The target was a head decoration protein, with this sequence: MAEITRDINYTTENELVIGVDAKTSNVLPTTATAYKRGDVVVVDGATNVATHPETATGYHAIIAQDVSVEQATSHAASGIEIPVYVGGEFNAFECSVNGTKLDKAGRLLARAYATNAGLSLTLKLPAGIEDK

The starting design was a 66-residue minibinder: SDEDEEDMEELKELFQEMKEWAEENGLDVELFDEVDEDLDEWTRDEFKSFFKEFAKMYADFKKKKQ

Structure prediction before any mutation:
Amino acid sequence: MAEITRDINYTTENELVIGVDAKTSNVLPTTATAYKRGDVVVVDGATNVATHPETATGYHAIIAQDVSVEQATSHAASGIEIPVYVGGEFNAFECSVNGTKLDKAGRLLARAYATNAGLSLTLKLPAGIEDK
Amino acid sequence: SDEDEEDMEELKELFQEMKEWAEENGLDVELFDEVDEDLDEWTRDEFKSFFKEFAKMYADFKKKKQ
Repeated sequence: MAEITRDINYTTENELVIGVDAKTSNVLPTTATAYKRGDVVVVDGATNVATHPETATGYHAIIAQDVSVEQATSHAASGIEIPVYVGGEFNAFECSVNGTKLDKAGRLLARAYATNAGLSLTLKLPAGIEDK
Repeated sequence: SDEDEEDMEELKELFQEMKEWAEENGLDVELFDEVDEDLDEWTRDEFKSFFKEFAKMYADFKKKKQ
């Protein structure tokens, strides 16, 4: 295998990642908060620390795996990073802010932000999926 | 209540005004066209949240252009 693939790239059961071309990176969590798979996060360019925005704008990455508050606190203290997506196509219905799924306005906002900020992330609304 | 249907029509008009304004300011608004037919399904809270956060997003982009 010439290319390194993240997590074997078969995430159809989660419905967050569309296809197999997601690009991953690693970021430092902060203490006293959890991260949920699908959370959009702001990554500080100087510290590489990921934090939760108030809304789905300004973000740079999408959390790839659930991280409990205890795990985030331990990892922050030890300098251990957690995986995020920084490129690829993602199901906007499975994206969230700090564990809260986006509503219709939030999904439009997140998608418009990604496009206009020139992110390598593309958020889509797959046909036939309803709000949960 | 006293802000029912008229308020919702004003919110839809405001959405269109913000879309036009965004396009005039160089933002890609293609995604906004996708929702025009579905705006009747938006709640009042969704409109209010969107206007607040869209204004914030624009302000951030404008700072970067300076």

The site centred on a helical stretch of the target running from Lys104 to Ala117. Ala105, Leu108, Leu109, Ala112 and Tyr113 gave it a largely hydrophobic face, bordered by the charged Asp103, Lys104 and Arg111 and the polar Thr115 and Asn116. A loop carrying Thr55 and Thr57 lay alongside. The binder met this surface with three helices and their connecting loops. Each mutant was made from the best design so far, the working design, and compared with it. All structures and outcomes were computed rather than measured, so any effect on binding is a prediction that may not hold.

L31H, in the binder's second helix, ranked about level with the starting design. Leu31 had packed against the target's Arg111. Histidine kept that contact, reached Ala112 and hydrogen-bonded to Thr115, while the binder's Met57 also picked up Ala112. The position apparently tolerated a polar ring, but the added contacts brought no net benefit, and leucine stayed.

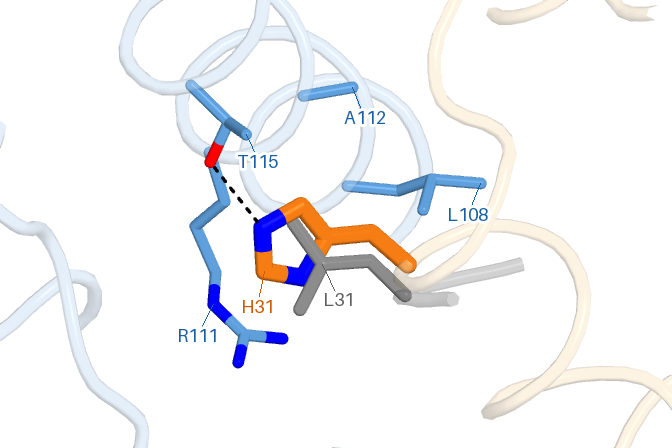
L31H beside the target's Leu108, Arg111, Ala112 and Thr115, with the old side chain in gray, the new one in orange and target residues in blue. Throughout, dashed lines are the polar contacts of just the one model drawn; the text goes by what most predictions agree on, which may be fewer bonds.

L27N ranked far lower. Leu27, in the loop between the binder's first two helices, had rested on the target's Asn116. Asparagine is close to leucine in size and could in principle pair with another amide, yet the mutant could not be placed reliably on the target. Leucine's nonpolar surface may have mattered more than a possible hydrogen bond.

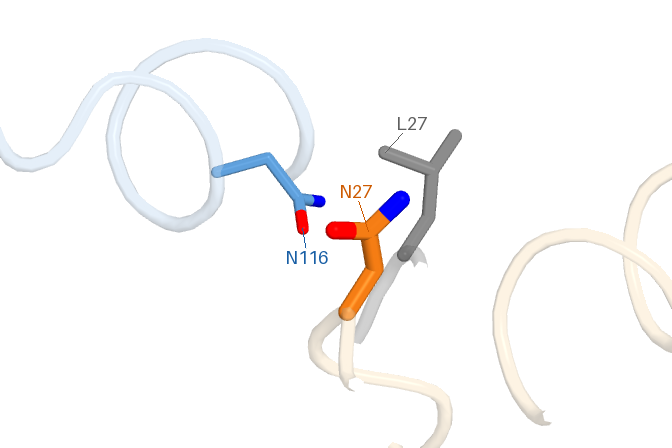
L27N laid onto the working design's pose, near the target's Asn116.

W42E also fell far down the ranking. From the loop before the binder's third helix, Trp42 had covered the target's Lys104, Ala105 and Leu108. Glutamate might have paired with the lysine, but no dependable complex emerged. A short, charged side chain was probably a poor replacement for a broad ring lying over hydrophobic surface.

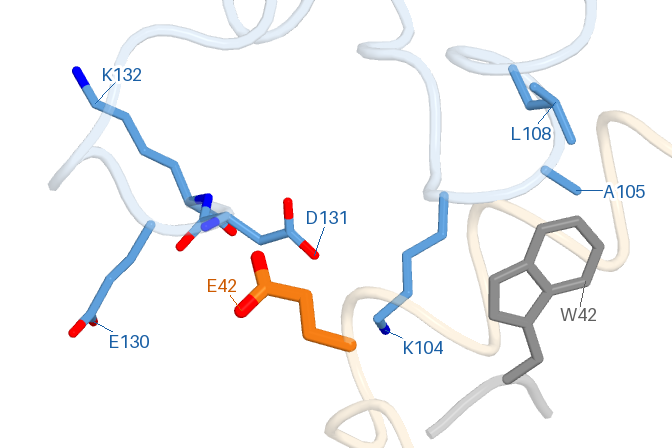
W42E superimposed on the working design's pose, with target residues including Lys104, Ala105 and Leu108.

With F50K, the design ranked much lower. Phe50, in the binder's third helix, had sat on the target's Ala105, Leu108 and Leu109, in the middle of the hydrophobic face. The mutant's binding mode was uncertain. Lysine would presumably have had to bury its charge there, giving up water without finding an acidic partner.

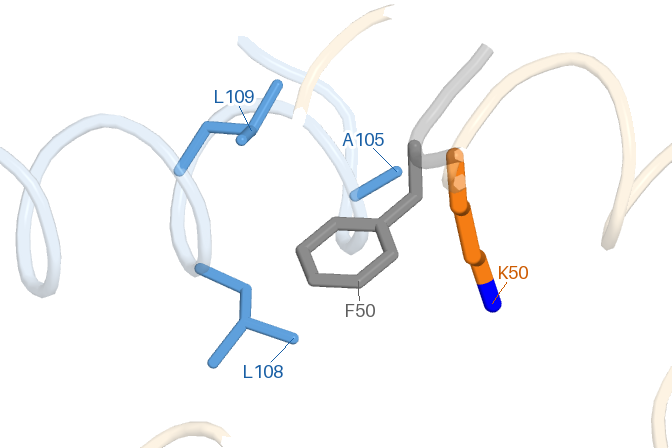
F50K with the target's Ala105, Leu108 and Leu109.

W42F ranked lower, though less severely than the glutamate mutant. Phenylalanine preserved an aromatic ring where the binder's tryptophan had met Lys104, Ala105 and Leu108 of the target, but the pose was still in doubt. Taken together, the two substitutions suggested that hydrophobic character helped at this position and that the full size of the indole mattered too.

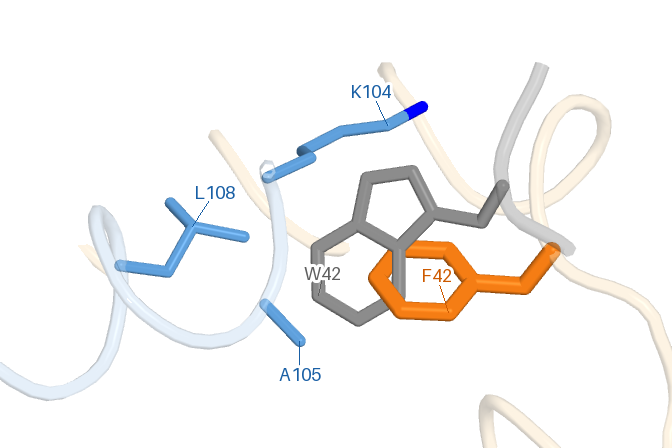
W42F with the target's Lys104, Ala105 and Leu108.

E53W ranked well below the working design. Glu53, in the binder's third helix, had hydrogen-bonded to the target's Thr55 and packed against both Thr55 and Leu109. Tryptophan left no trustworthy arrangement to inspect. It removed the carboxylate, and its rigid bulk may have fitted badly where the target's loop met its helix.

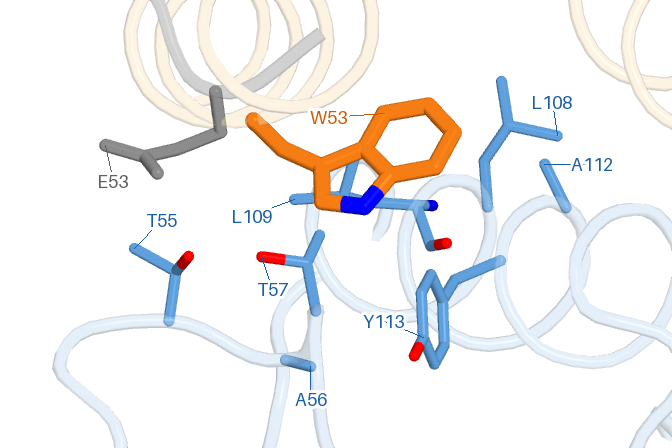
E53W laid onto the working design's pose, among target residues including Thr55, Thr57, Leu109 and Tyr113.

D38Y ranked lower. Asp38, in the binder's second helix, had made no consistent contact with the target, and with tyrosine the placement of the whole binder became unclear. The contacts did not explain this result.

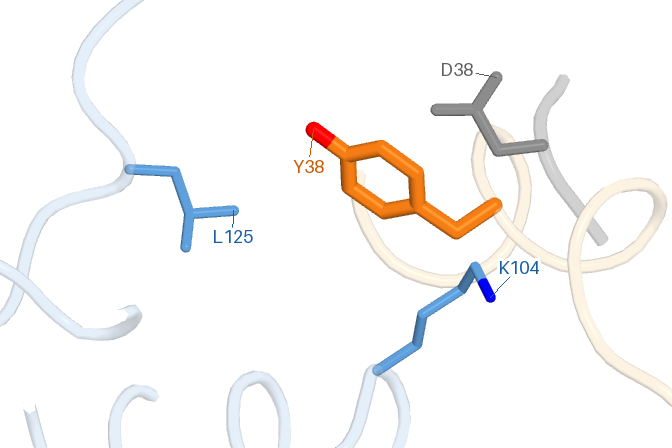
D38Y superimposed on the working design's pose, near the target's Lys104 and Leu125.

L27S dropped far in rank. Serine put a small hydroxyl group where the binder's leucine had leaned on the target's Asn116, and no well-defined complex resulted. Shrinking the polar side chain did not help, which again pointed to the loss of nonpolar bulk.

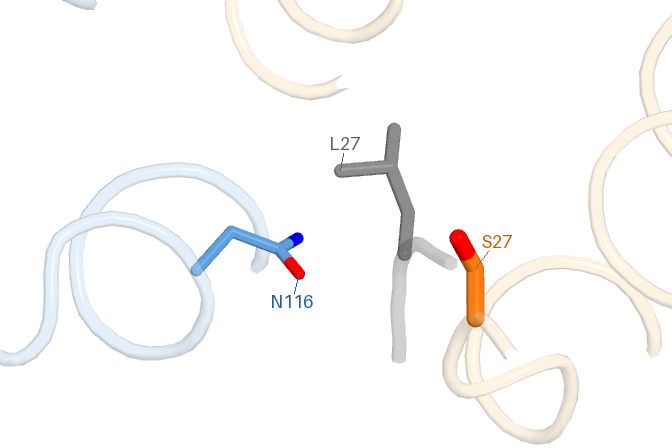
L27S beside the target's Asn116.

L27Q likewise ranked much lower. Glutamine had more reach than asparagine or serine, in principle enough to take over leucine's contact with the target's Asn116, but the binder's position remained unresolved. Length alone did not seem to be what this loop residue supplied.

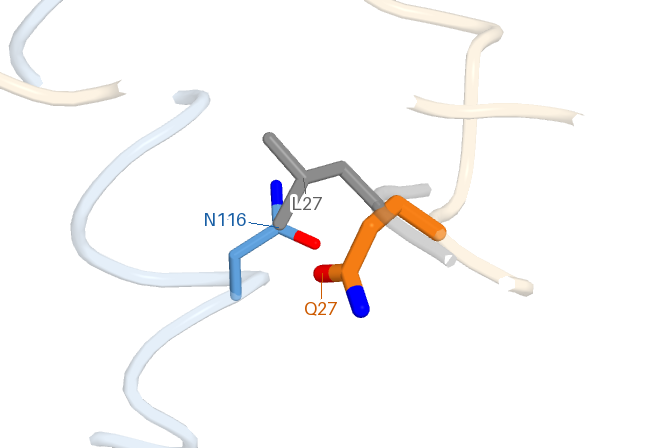
L27Q laid onto the working design's pose, next to the target's Asn116.

L27T, too, came out far lower. Threonine offered a branch and a methyl group in place of the leucine facing the target's Asn116, yet gave no credible pose. All four polar replacements had now fared alike. Since its only partner on the target was polar, Leu27 may also have been supporting the binder's own loop, where neighbouring Asp28 made a backbone hydrogen bond to Asn116.

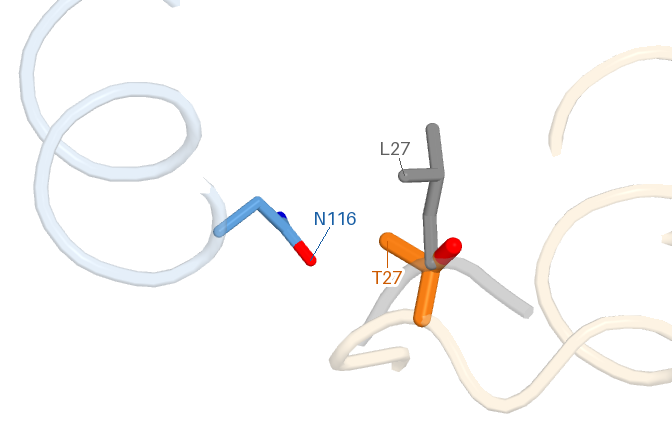
L27T superimposed on the working design's pose, by the target's Asn116.

E53V ranked lower, although by less than E53W. Valine could not reproduce the hydrogen bond from the binder's Glu53 to the target's Thr55, and the docking was uncertain. With both a large and a small hydrophobic residue losing ground, a flexible, polar side chain seemed better suited to this border between Thr55 and Leu109.

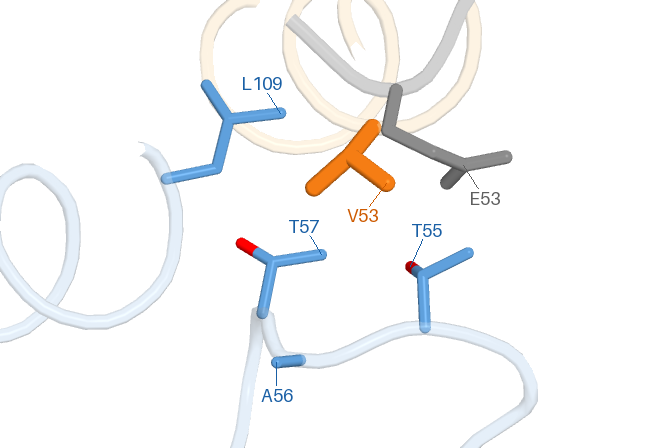
E53V with the target's Thr55, Ala56, Thr57 and Leu109.

For F15V, the ranking was far lower. Phe15 had reached from the binder's first helix to the target's Leu108, and the valine mutant found no convincing placement. Valine is hydrophobic but much shorter, and less comfortable in a helix, so it may have left a gap against Leu108 or within the binder itself.

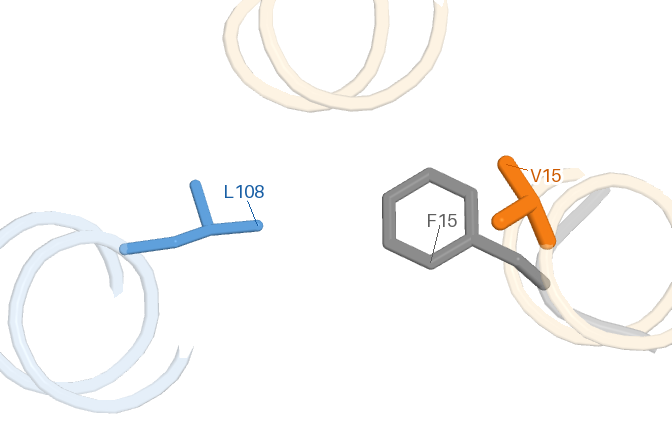
F15V laid onto the working design's pose, near the target's Leu108.

F54Q ranked far below the working design. Phe54, in the binder's third helix, had only grazed the target's Leu109, yet glutamine left the complex poorly defined. So light a contact hardly accounted for the size of the drop. The ring may have belonged to the binder's hydrophobic core, holding nearby interface residues in place.

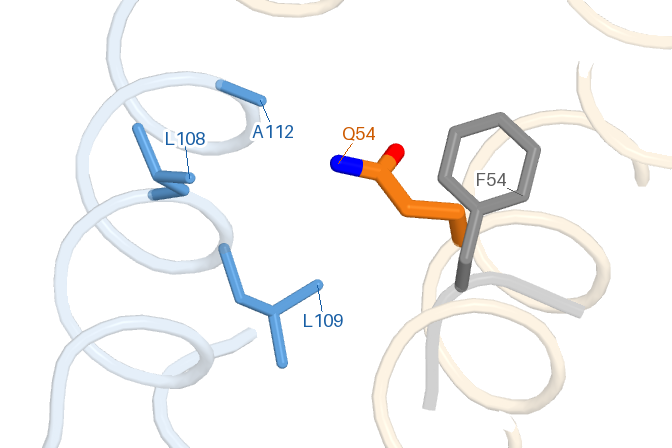
F54Q with the target's Leu108, Leu109 and Ala112.

F15Q ranked much lower as well. Glutamine was longer than valine and more at home in a helix, but it brought a polar amide to where the binder's phenylalanine had touched the target's Leu108. Again the pose was unreliable. The position appeared to need size and hydrophobicity together.

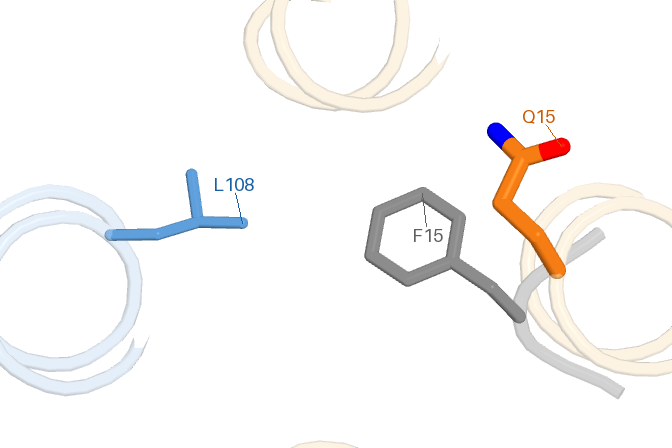
F15Q beside the target's Leu108.

F50Y came in far lower. The substitution added only a hydroxyl to the binder ring that had packed on the target's Ala105, Leu108 and Leu109, and even so the complex could not be modelled with confidence. As with lysine, the likely problem was a polar group in a snug, nonpolar space.

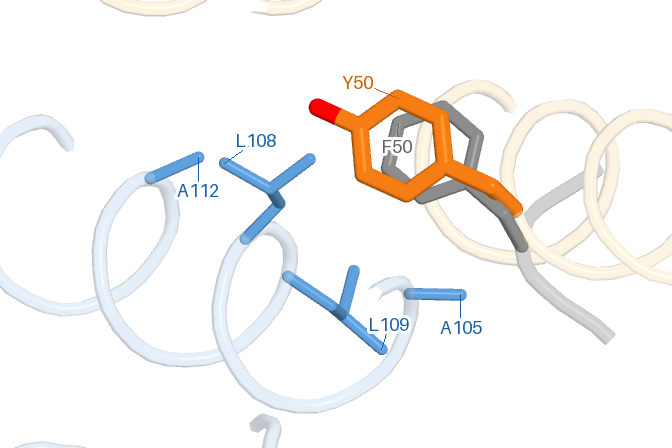
F50Y with the target's Ala105, Leu108, Leu109 and Ala112.

E41V left the ranking essentially unchanged. Glu41, in the binder's second helix, had just brushed the target's Lys104, and valine did the same. Elsewhere, the binder's Phe15 lost contact with Leu108, and its Glu46 stopped packing on Lys104 but also escaped the like charge of Asp103. These shifts may have offset one another, and the substitution was not kept.

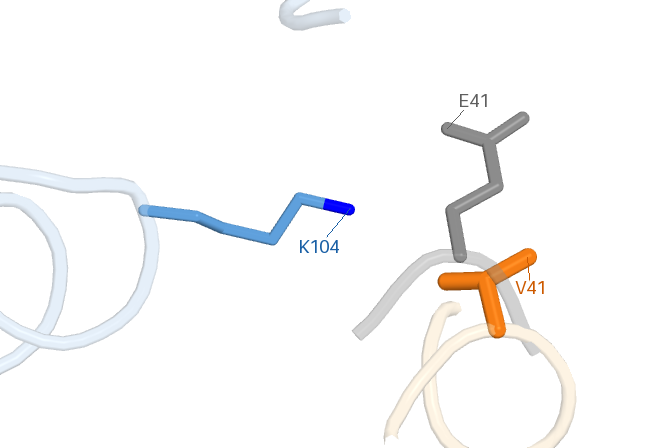
E41V beside the target's Lys104.

E41Q also ranked about the same. Glutamine lay at the margin of the interface, making only glancing contact with the target's Lys104 and Asp131. Since two different neutral residues had replaced the binder's Glu41 without cost, its charge probably contributed little. The starting design remained the working design.

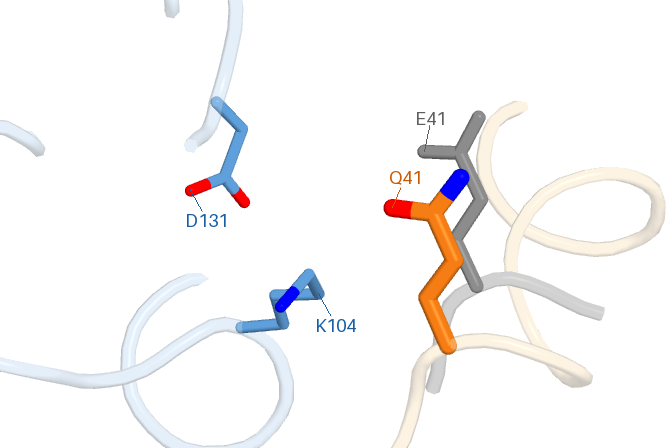
E41Q with the target's Lys104 and Asp131.

F61V ranked far higher and became the working design. Late in the binder's third helix, Phe61 had packed on the target's Tyr113, Asn116 and Ala117, and valine kept Tyr113 and Asn116. Along the same helix, the binder's Phe54 and Met57 now packed on Leu109, and its Asp60 hydrogen-bonded to Thr57. In exchange, the binder's Asp28 no longer touched Thr115, and Glu53 gave up its hydrogen bond to Thr55. The phenyl ring may have been propping the helix away from the target, with valine letting it settle closer.

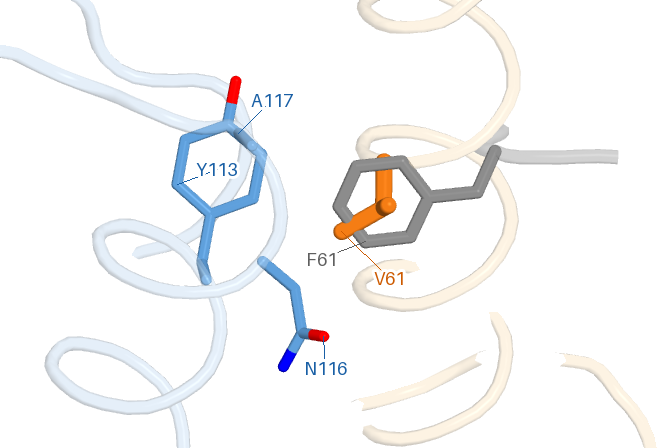
F61V with the target's Tyr113, Asn116 and Ala117.

L31A, made on the F61V background, ranked higher and was carried forward. The binder's Leu31 had by then been touching both Arg111 and Ala112 of the target, and alanine maintained those contacts with just a methyl group. The binder's Asp28 regained Thr115, while Val35 lost Leu108, Phe54 lost its packing on Leu109, and a backbone hydrogen bond from Glu41 to Lys104 disappeared. The contacts alone therefore did not account for the gain. Alanine favors helices and may have allowed a closer approach, which would fit the earlier finding that the bulkier histidine brought no benefit.

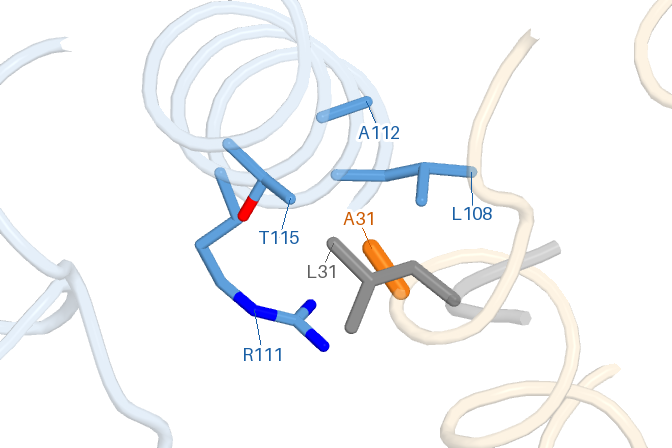
L31A with the target's Leu108, Arg111, Ala112 and Thr115.

The best design overall was L31A/F61V, which ranked far higher than the start and had a confidently predicted interface: SDEDEEDMEELKELFQEMKEWAEENGLDVEAFDEVDEDLDEWTRDEFKSFFKEFAKMYADVKKKKQ

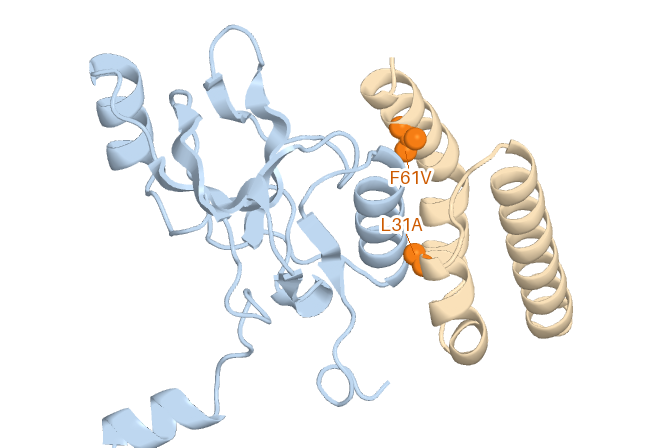
The final complex, with the target in pale blue, the binder in pale orange and the side chains at binder positions 31 and 61 as orange spheres.

Against this target, the predictions favored a binder that covered the hydrophobic face around Leu108 and Leu109 with large nonpolar side chains. That meant tryptophan at binder position 42, over the target's Lys104, Ala105 and Leu108, and phenylalanine at 15 and 50. They also favored keeping Phe54 and Leu27, perhaps as much for the binder's own shape as for contact. The binder's Phe32 and Met57 added to this cover in the final model but were never varied.

Polar residues lined the rim. Glutamate was preferred to valine or tryptophan at binder position 53, beside the target's Thr55, even though its hydrogen bond proved dispensable. The binder's Glu34 and Glu46 formed salt bridges with Arg111 and Lys104, Asp60 hydrogen-bonded to the loop at Thr57 and Gly58, and Asp28 and Lys65 to Asn116, though none of these was tested by substitution. Binder position 41 was indifferent to the changes tried.

The predicted gains came from smaller nonpolar side chains at two binder positions: valine at 61, against the target's Tyr113 and Asn116, and alanine at 31, against Arg111 and Ala112. The predictions argued against shrinking the aromatic residues at binder positions 15 and 42, adding large rings at 38 or 53, and bringing polar groups into 15, 27, 42, 50 or 54, where at position 50 even a hydroxyl was too much.